# Fitting a nanobody to a Lactococcus iron-sulfur cluster biosynthesis protein

The site on this iron-sulfur cluster biosynthesis family protein, from an unclassified Lactococcus, posed a mixed chemical problem. Tryptophan, methionine and tyrosine formed a helical patch beside loops bearing acidic and aliphatic side chains. A binder had to cover nonpolar surface without stranding the polar groups around it.

Target sequence: MRRKNMSITFDEKVSKKIMEMKSDIPTEIVLDIDHTLYDGKELIRQDCCGVTRYRIVLTNKNAIPPVFDTKIESNIGDVFFQKWALMYLDPQIKIRQNGTLIEIAGNGELIAPNIELVDFRK

Starting nanobody sequence: QVQLVESGGGLVQAGGSLRLSCAASGRTDSIKVIGWFRQAPGKERDIVAAINLRNGSIYYADSVKGRFTISRDNAKNTVYLQMNSLKPEDTAVYYCNAEYRSIIGGFYMGSWGQGTQVTVSS

Predicted structure:
Amino acid sequence: MRRKNMSITFDEKVSKKIMEMKSDIPTEIVLDIDHTLYDGKELIRQDCCGVTRYRIVLTNKNAIPPVFDTKIESNIGDVFFQKWALMYLDPQIKIRQNGTLIEIAGNGELIAPNIELVDFRK
Amino acid sequence: QVQLVESGGGLVQAGGSLRLSCAASGRTDSIKVIGWFRQAPGKERDIVAAINLRNGSIYYADSVKGRFTISRDNAKNTVYLQMNSLKPEDTAVYYCNAEYRSIIGGFYMGSWGQGTQVTVSS
């Protein structure tokens, strides 16, 4: 289902990094909270220390679990995520590089200071 | 900076009702989202219901829609989960989670309660 009142903007540096990683392979972009996508390794659950964990995952078109049932428009294509996770975001968010880190910013505030960009296609 | 205490769990016959409470303390005005999650033995922790305290949006997992109701009492800094028509498959430890804004870094952090056991006998 598409959410028309929400949008994601990737800044130029993160956009270029994602496009380089895609390398013409058909790719879907997932915003994953609490590492719901599983890569075949042992799950790492970090309930301590207080930081809510986000990551951007590049995955194959047919490898998205059904729980990622929501699409949001971005400047580089649709981003999949879980419908319940919408409650944790602002209507407009920016995903931007700050030094060597990638961060998620909402309306006038920082949502997450250091997120992972991971490639599950390989 | 935010502490959560769940209460209201217990043993109940199938078809019965329970009301869970998630009492928040500390910097409660910084809380954006309260969510109820549950974890049965040997399973992943799953979303049950969530409420965005800024805009009032509510989410229910499909498995509980029509049976469970999330609500809040801002004066008591408490979020409730009313569970009706309980089934044996609702048996789990129920956790509440808060996403709140950190005073130091200005980004969002999560806090979990210790959980409350709900057991539904057939």

Residues are numbered sequentially along each chain, without an antibody scheme, and every replacement is in the binder. All structures and outcomes were computed, and none was confirmed by experiment.

## Glu99Asn and Gly106Val

In the starting CDR3, Glu99 lay against target Tyr88, and Gly106 grazed target Leu110. For the variant with Glu99Asn and Gly106Val, predicted affinity rose, making it the current lead.

Asn99 stayed on target Tyr88 and Val106 rested on target Leu110, while the pose shifted and binder Tyr108 lost a backbone hydrogen bond to target Ile111. Removing a charge or adding nonpolar surface could each have helped.

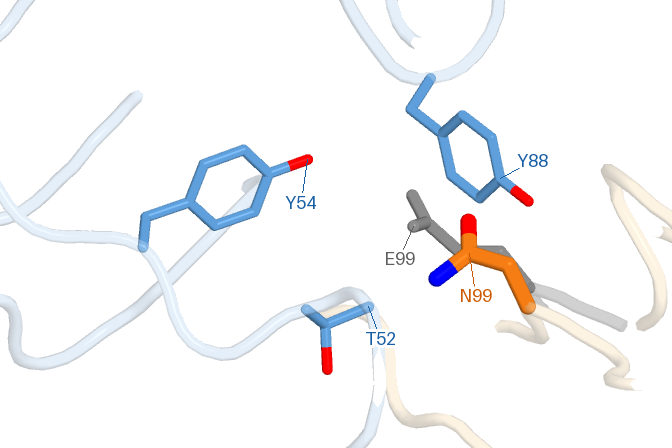
Glu99Asn, with the old side chain gray, the new one orange, and target Thr52, Tyr54 and Tyr88 blue. These views use one predicted model apiece and draw its polar contacts as dashes; the text follows the consensus of the predictions, so the two can differ.

## Gly110Lys

Gly110 in CDR3 only brushed target Cys49. With Gly110Lys in place, the binder was predicted to outbind the current lead by a wide margin, and the replacement was kept.

Lys110 formed a salt bridge with target Asp34 and hydrogen bonds to target Thr52 and the Val51 backbone, while its main chain paired with target Gly50. Binder Lys32 also gained a salt bridge to target Glu109. The long cationic side chain probably anchored CDR3 among these polar groups.

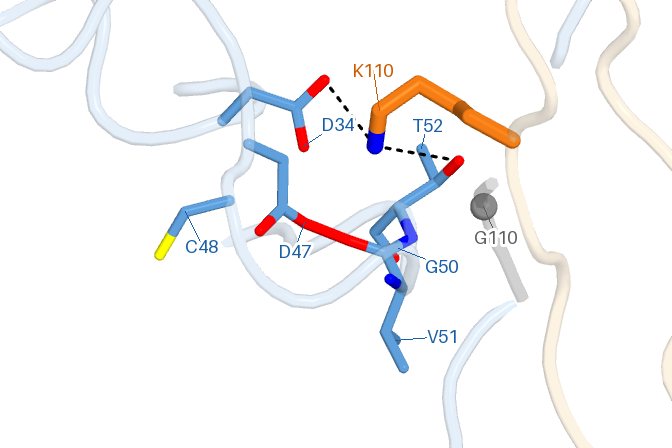
Gly110Lys with target Asp34, Gly50, Val51 and Thr52.

## Lys32Ile and Tyr59Gln

Lys32 in CDR1 bridged target Asp90 and Glu109 and hydrogen-bonded to the Tyr88 backbone; Tyr59 in CDR2 leaned on target Lys83 and Trp84. With Lys32Ile and Tyr59Gln, modelled binding deteriorated sharply.

Ile32 scarcely reached target Glu109, Gln59 found no steady partner, and the pose shifted, separating binder Asn52 from target Met87. Lost charge pairing, lost aromatic packing or both may have been responsible.

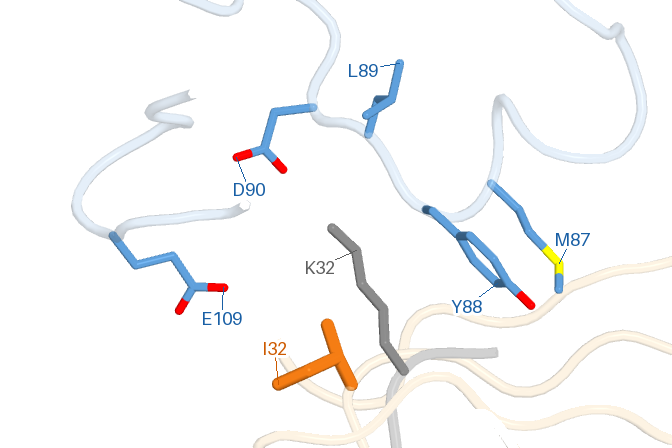
Lys32Ile with target Tyr88, Asp90 and Glu109.

## Asp29Ser and Arg101Tyr

Asp29 in CDR1 had no stable contact, whereas Arg101 in CDR3 formed a salt bridge with target Glu109 and a hydrogen bond to the Leu110 backbone. The computed verdict on Asp29Ser with Arg101Tyr was an equivalent binder, so the current lead stood.

Tyr101 kept the hydrogen bond and lay across both target residues. That packing may have offset the salt bridges to Glu109 lost from binder positions 101 and 32.

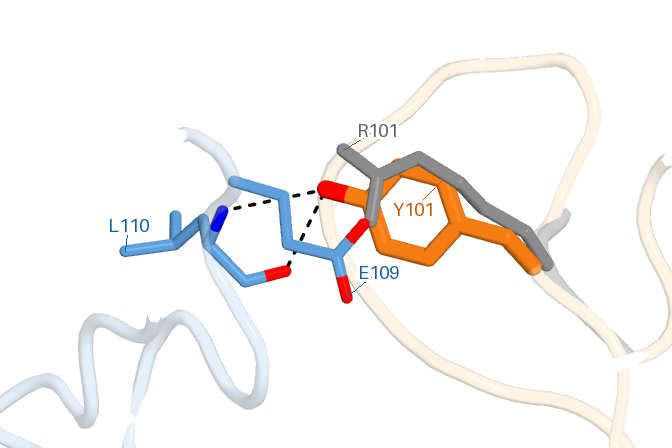
Arg101Tyr with target Glu109 and Leu110.

## Asn52Asp and Tyr108Phe

Asn52 in CDR2 hydrogen-bonded to the backbone of target Met87. Tyr108 in CDR3 paired backbones with target Thr52, touched Ile111 and hydrogen-bonded to Glu109. With Asn52Asp and Tyr108Phe, predicted affinity was retained, and neither was adopted.

The hydrogen bonds to target Met87 and Glu109 disappeared, but packing and backbone pairing survived. Binder Lys32 lost both salt bridges and moved its hydrogen bond from target Tyr88 to Met87, suggesting that these polar contacts were negotiable.

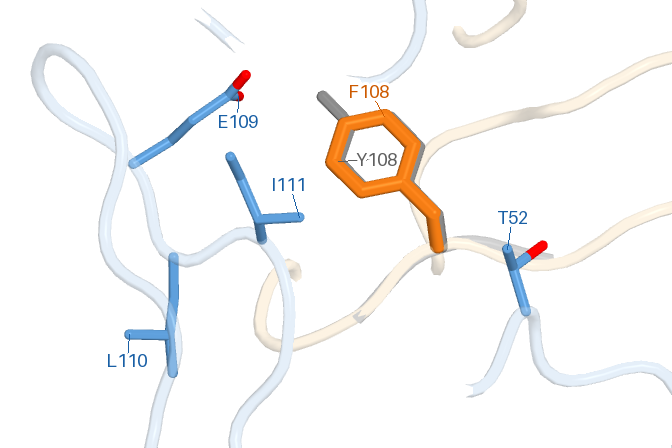
Tyr108Phe with target Thr52, Glu109 and Ile111.

## Tyr59Phe and Val106Leu

Binder Tyr59 covered target Lys83 and Trp84, and binder Val106 sat on target Leu110. For the variant with Tyr59Phe and Val106Leu, expected affinity stayed level, leaving the current lead in place.

Phe59 preserved the ring contacts, which apparently needed no hydroxyl. Leu106 only skimmed target Leu110 through Pro113, so its extra carbon bought no firmer packing.

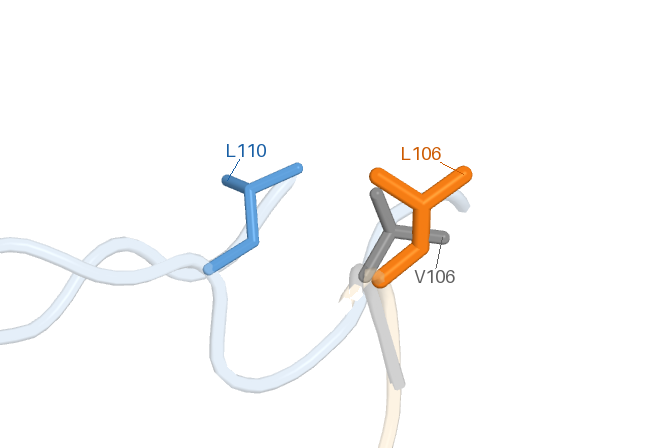
Val106Leu with target Leu110.

## Ser57Glu and Met109Leu

Ser57 in CDR2 lightly touched target Met87, and Met109 in CDR3 rested on target Gly50. With Ser57Glu and Met109Leu in place, the binder was predicted to match the current lead and did not displace it.

Glu57 settled against target Met87, and Leu109 against target Val51. Binder Asn52 lost its hydrogen bond and binder Lys32 its bridge to target Glu109, so gains and losses may have cancelled.

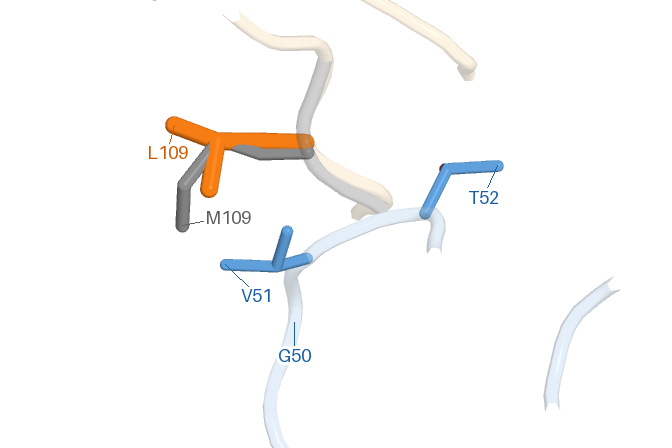
Met109Leu with target Gly50, Val51 and Thr52.

## Val106Ile and Phe107Leu

In CDR3, Val106 contacted target Leu110, and Phe107 met target Val51 and Pro113. With Val106Ile and Phe107Leu, modelled binding was essentially unchanged, and the pair was not kept.

Leu107 reached both of the phenylalanine's partners, while Ile106 made only glancing contacts. An aliphatic side chain seemed able to substitute for the ring.

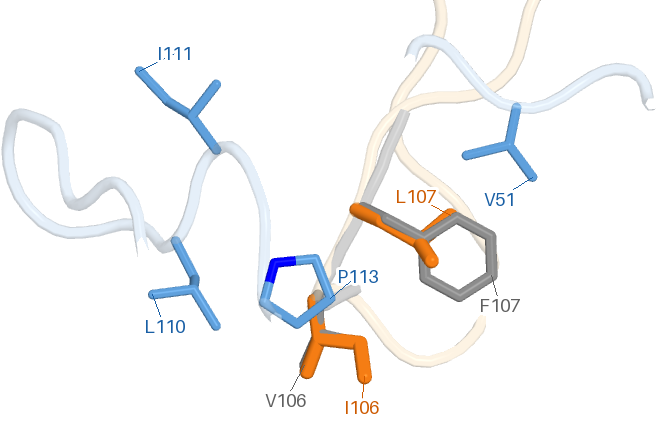
Phe107Leu and Val106Ile with target Val51, Leu110 and Pro113.

## Val33Tyr and Phe107Met

Val33 in CDR1 nestled against target Met87 and Tyr88, while binder Phe107 spanned target Val51 and Pro113. The computed verdict on Val33Tyr with Phe107Met was a severely impaired binder.

Tyr33 added a hydrogen bond to target Asp90, but binder Lys32 and Asn52 lost theirs to the helix backbone, and Met107 missed target Pro113. The larger ring may have displaced its neighbours, although the methionine could also have contributed.

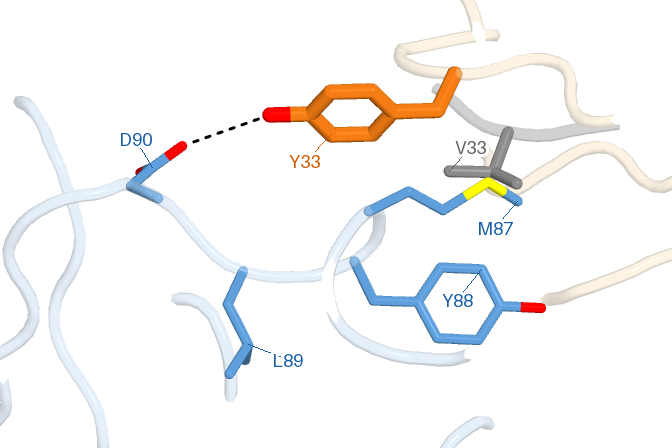
Val33Tyr with target Met87, Tyr88 and Asp90.

## Ser57Gly and Arg101Gly

Binder Ser57 hardly touched target Met87, whereas binder Arg101 engaged target Glu109 and Leu110. With Ser57Gly and Arg101Gly, predicted affinity was greatly diminished.

Gly57 still grazed its partner, but Gly101 had no steady contact, and binder Val106 came off target Leu110. Losing the arginine seemed the likelier cause, though both glycines could have loosened their loops.

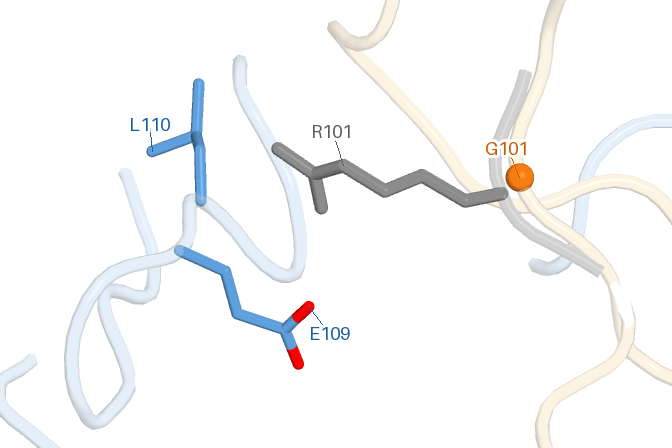
Arg101Gly with target Glu109 and Leu110.

## Asn99Ser and Lys110Gln

Binder Asn99 touched target Tyr88 and hydrogen-bonded to Thr52, while binder Lys110 held target Asp34 and the loop from Gly50 to Thr52. For the variant with Asn99Ser and Lys110Gln, predicted affinity fell.

Ser99 lost the bond to target Thr52. Gln110 offered target Asp34 a hydrogen bond instead of a salt bridge and missed the Val51 backbone. This was consistent with a role for the positive charge, without isolating it.

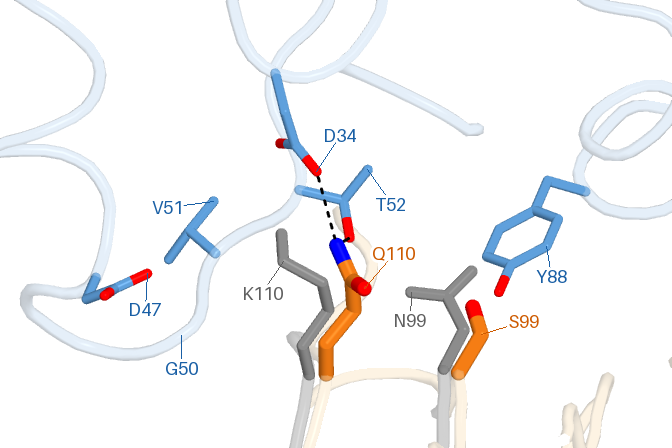
Lys110Gln and Asn99Ser with target Asp34, Val51, Thr52 and Tyr88.

## Ser57Glu and Asn99Tyr

Binder Ser57 lay at the edge of target Met87, and binder Asn99 contacted target Thr52 and Tyr88. With Ser57Glu and Asn99Tyr in place, the binder was predicted to outbind the current lead, and both were carried forward.

Tyr99 packed against target Thr52 and Tyr88 and hydrogen-bonded to Tyr54. Glu57 met target Met87, while binder Asn52 again lost its hydrogen bond. Since Ser57Glu had brought no gain alongside Met109Leu, the ring's fuller fit was the more plausible explanation, though it was never tested alone.

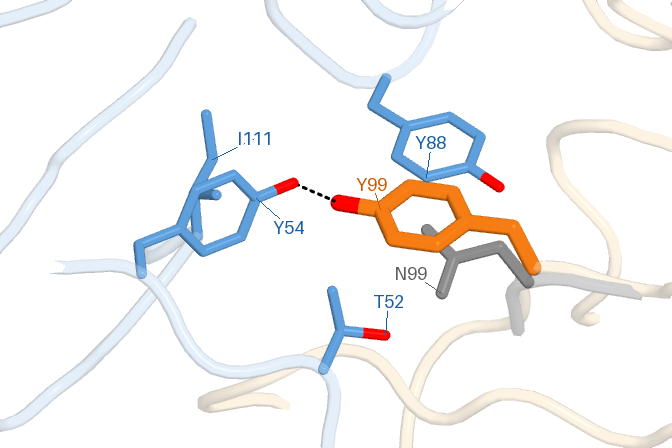
Asn99Tyr with target Thr52, Tyr54 and Tyr88.

## Tyr59Phe

Binder Tyr59 still rested on target Lys83 and Trp84. With Tyr59Phe alone, modelled binding remained about the same, and the current lead stood.

Phe59 kept both contacts, indicating that the hydroxyl contributed little.

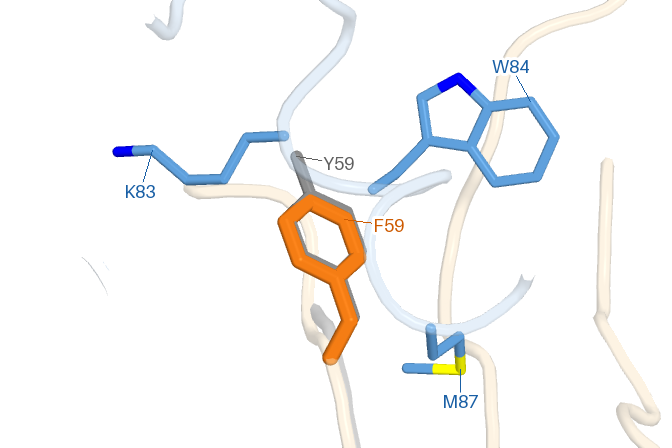
Tyr59Phe with target Lys83, Trp84 and Met87.

## Asn52Gln

Binder Asn52 now touched target Met87 without a hydrogen bond. The computed verdict on Asn52Gln was an equivalent binder, and the asparagine stayed.

Gln52 made the same contact, so the position apparently had room for another methylene but no use for it.

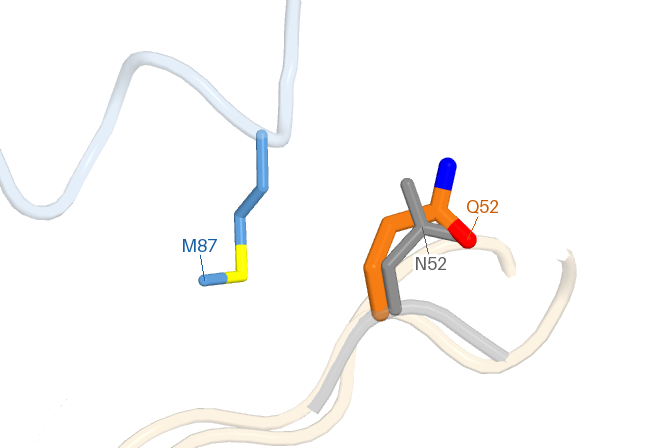
Asn52Gln with target Met87.

## Arg54Lys and Tyr99Arg

Arg54 in CDR2 formed a salt bridge with target Glu109, and binder Tyr99 sat among target Thr52, Tyr54 and Tyr88. With Arg54Lys and Tyr99Arg, predicted affinity was sharply diminished.

Lys54 had no stable partner. Arg99 gained a salt bridge to target Asp34 but lost the Tyr54 bond, and binder Arg101 and Val106 lost packing. Placing a second cation by the acid already paired with binder Lys110 may have disturbed CDR3, though the lost CDR2 bridge could matter as much.

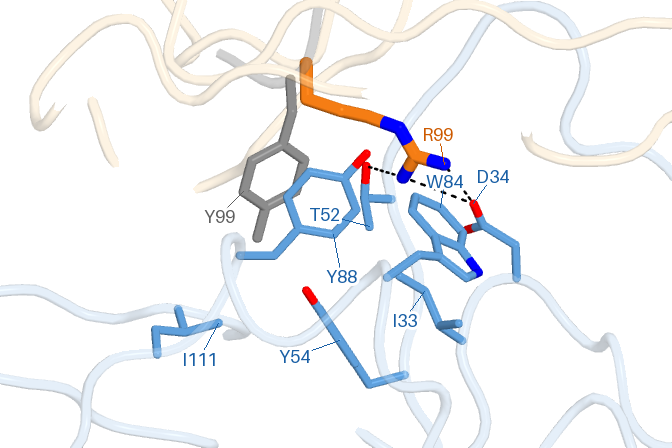
Tyr99Arg with target Asp34, Thr52, Tyr54 and Tyr88.

## Arg101Tyr

Binder Arg101 lay along target Glu109, paired with its charge and hydrogen-bonded to the Leu110 backbone. For the Arg101Tyr variant, expected affinity stayed level, and the arginine remained.

Tyr101 covered both target residues and kept the hydrogen bond, suggesting that bulk and a donor could serve without the charge.

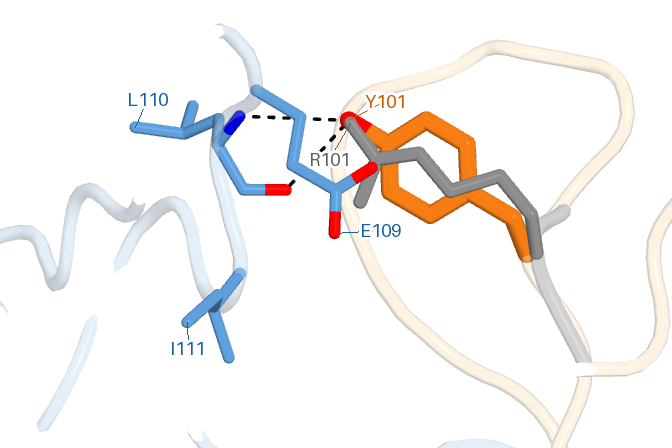
Arg101Tyr with target Glu109, Leu110 and Ile111.

## What this target wants from a binder

The best design carried Ser57Glu, Glu99Tyr (by way of asparagine), Gly106Val and Gly110Lys. Its interface was modelled with confidence, and it was predicted to bind far better than the starting nanobody.

Final sequence: QVQLVESGGGLVQAGGSLRLSCAASGRTDSIKVIGWFRQAPGKERDIVAAINLRNGEIYYADSVKGRFTISRDNAKNTVYLQMNSLKPEDTAVYYCNAYYRSIIGVFYMKSWGQGTQVTVSS

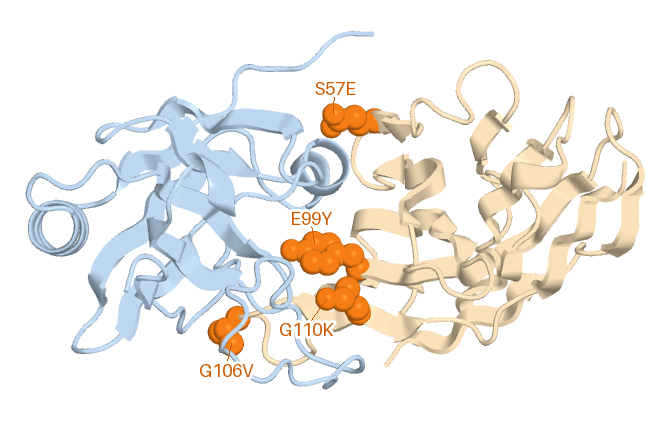
The final complex, with the target pale blue, the binder pale orange and side chains that differ from the start as orange spheres.

The predictions most clearly favored lysine at binder position 110, facing target Asp34 and the loop around Thr52. They also supported tyrosine at 99 against target Tyr54 and Tyr88, and a large hydrogen-bond donor, arginine or tyrosine, at 101. Branched aliphatic side chains suited binder position 106, and phenylalanine or leucine suited 107.

Against the target helix, the favored binder kept a compact valine at 33 and an aromatic ring at 59, with its unvaried framework Phe37 and Ile47 covering target Trp84. The hydroxyls of binder Tyr59 and Tyr108 appeared dispensable.

The predictions argued against glycine at 101, arginine at 99, glutamine at 110 or 59, tyrosine at 33, isoleucine at 32 and lysine at 54, although each warning came from a paired replacement. A new hydrogen bond or salt bridge did not guarantee a predicted gain when neighbouring contacts were lost with it.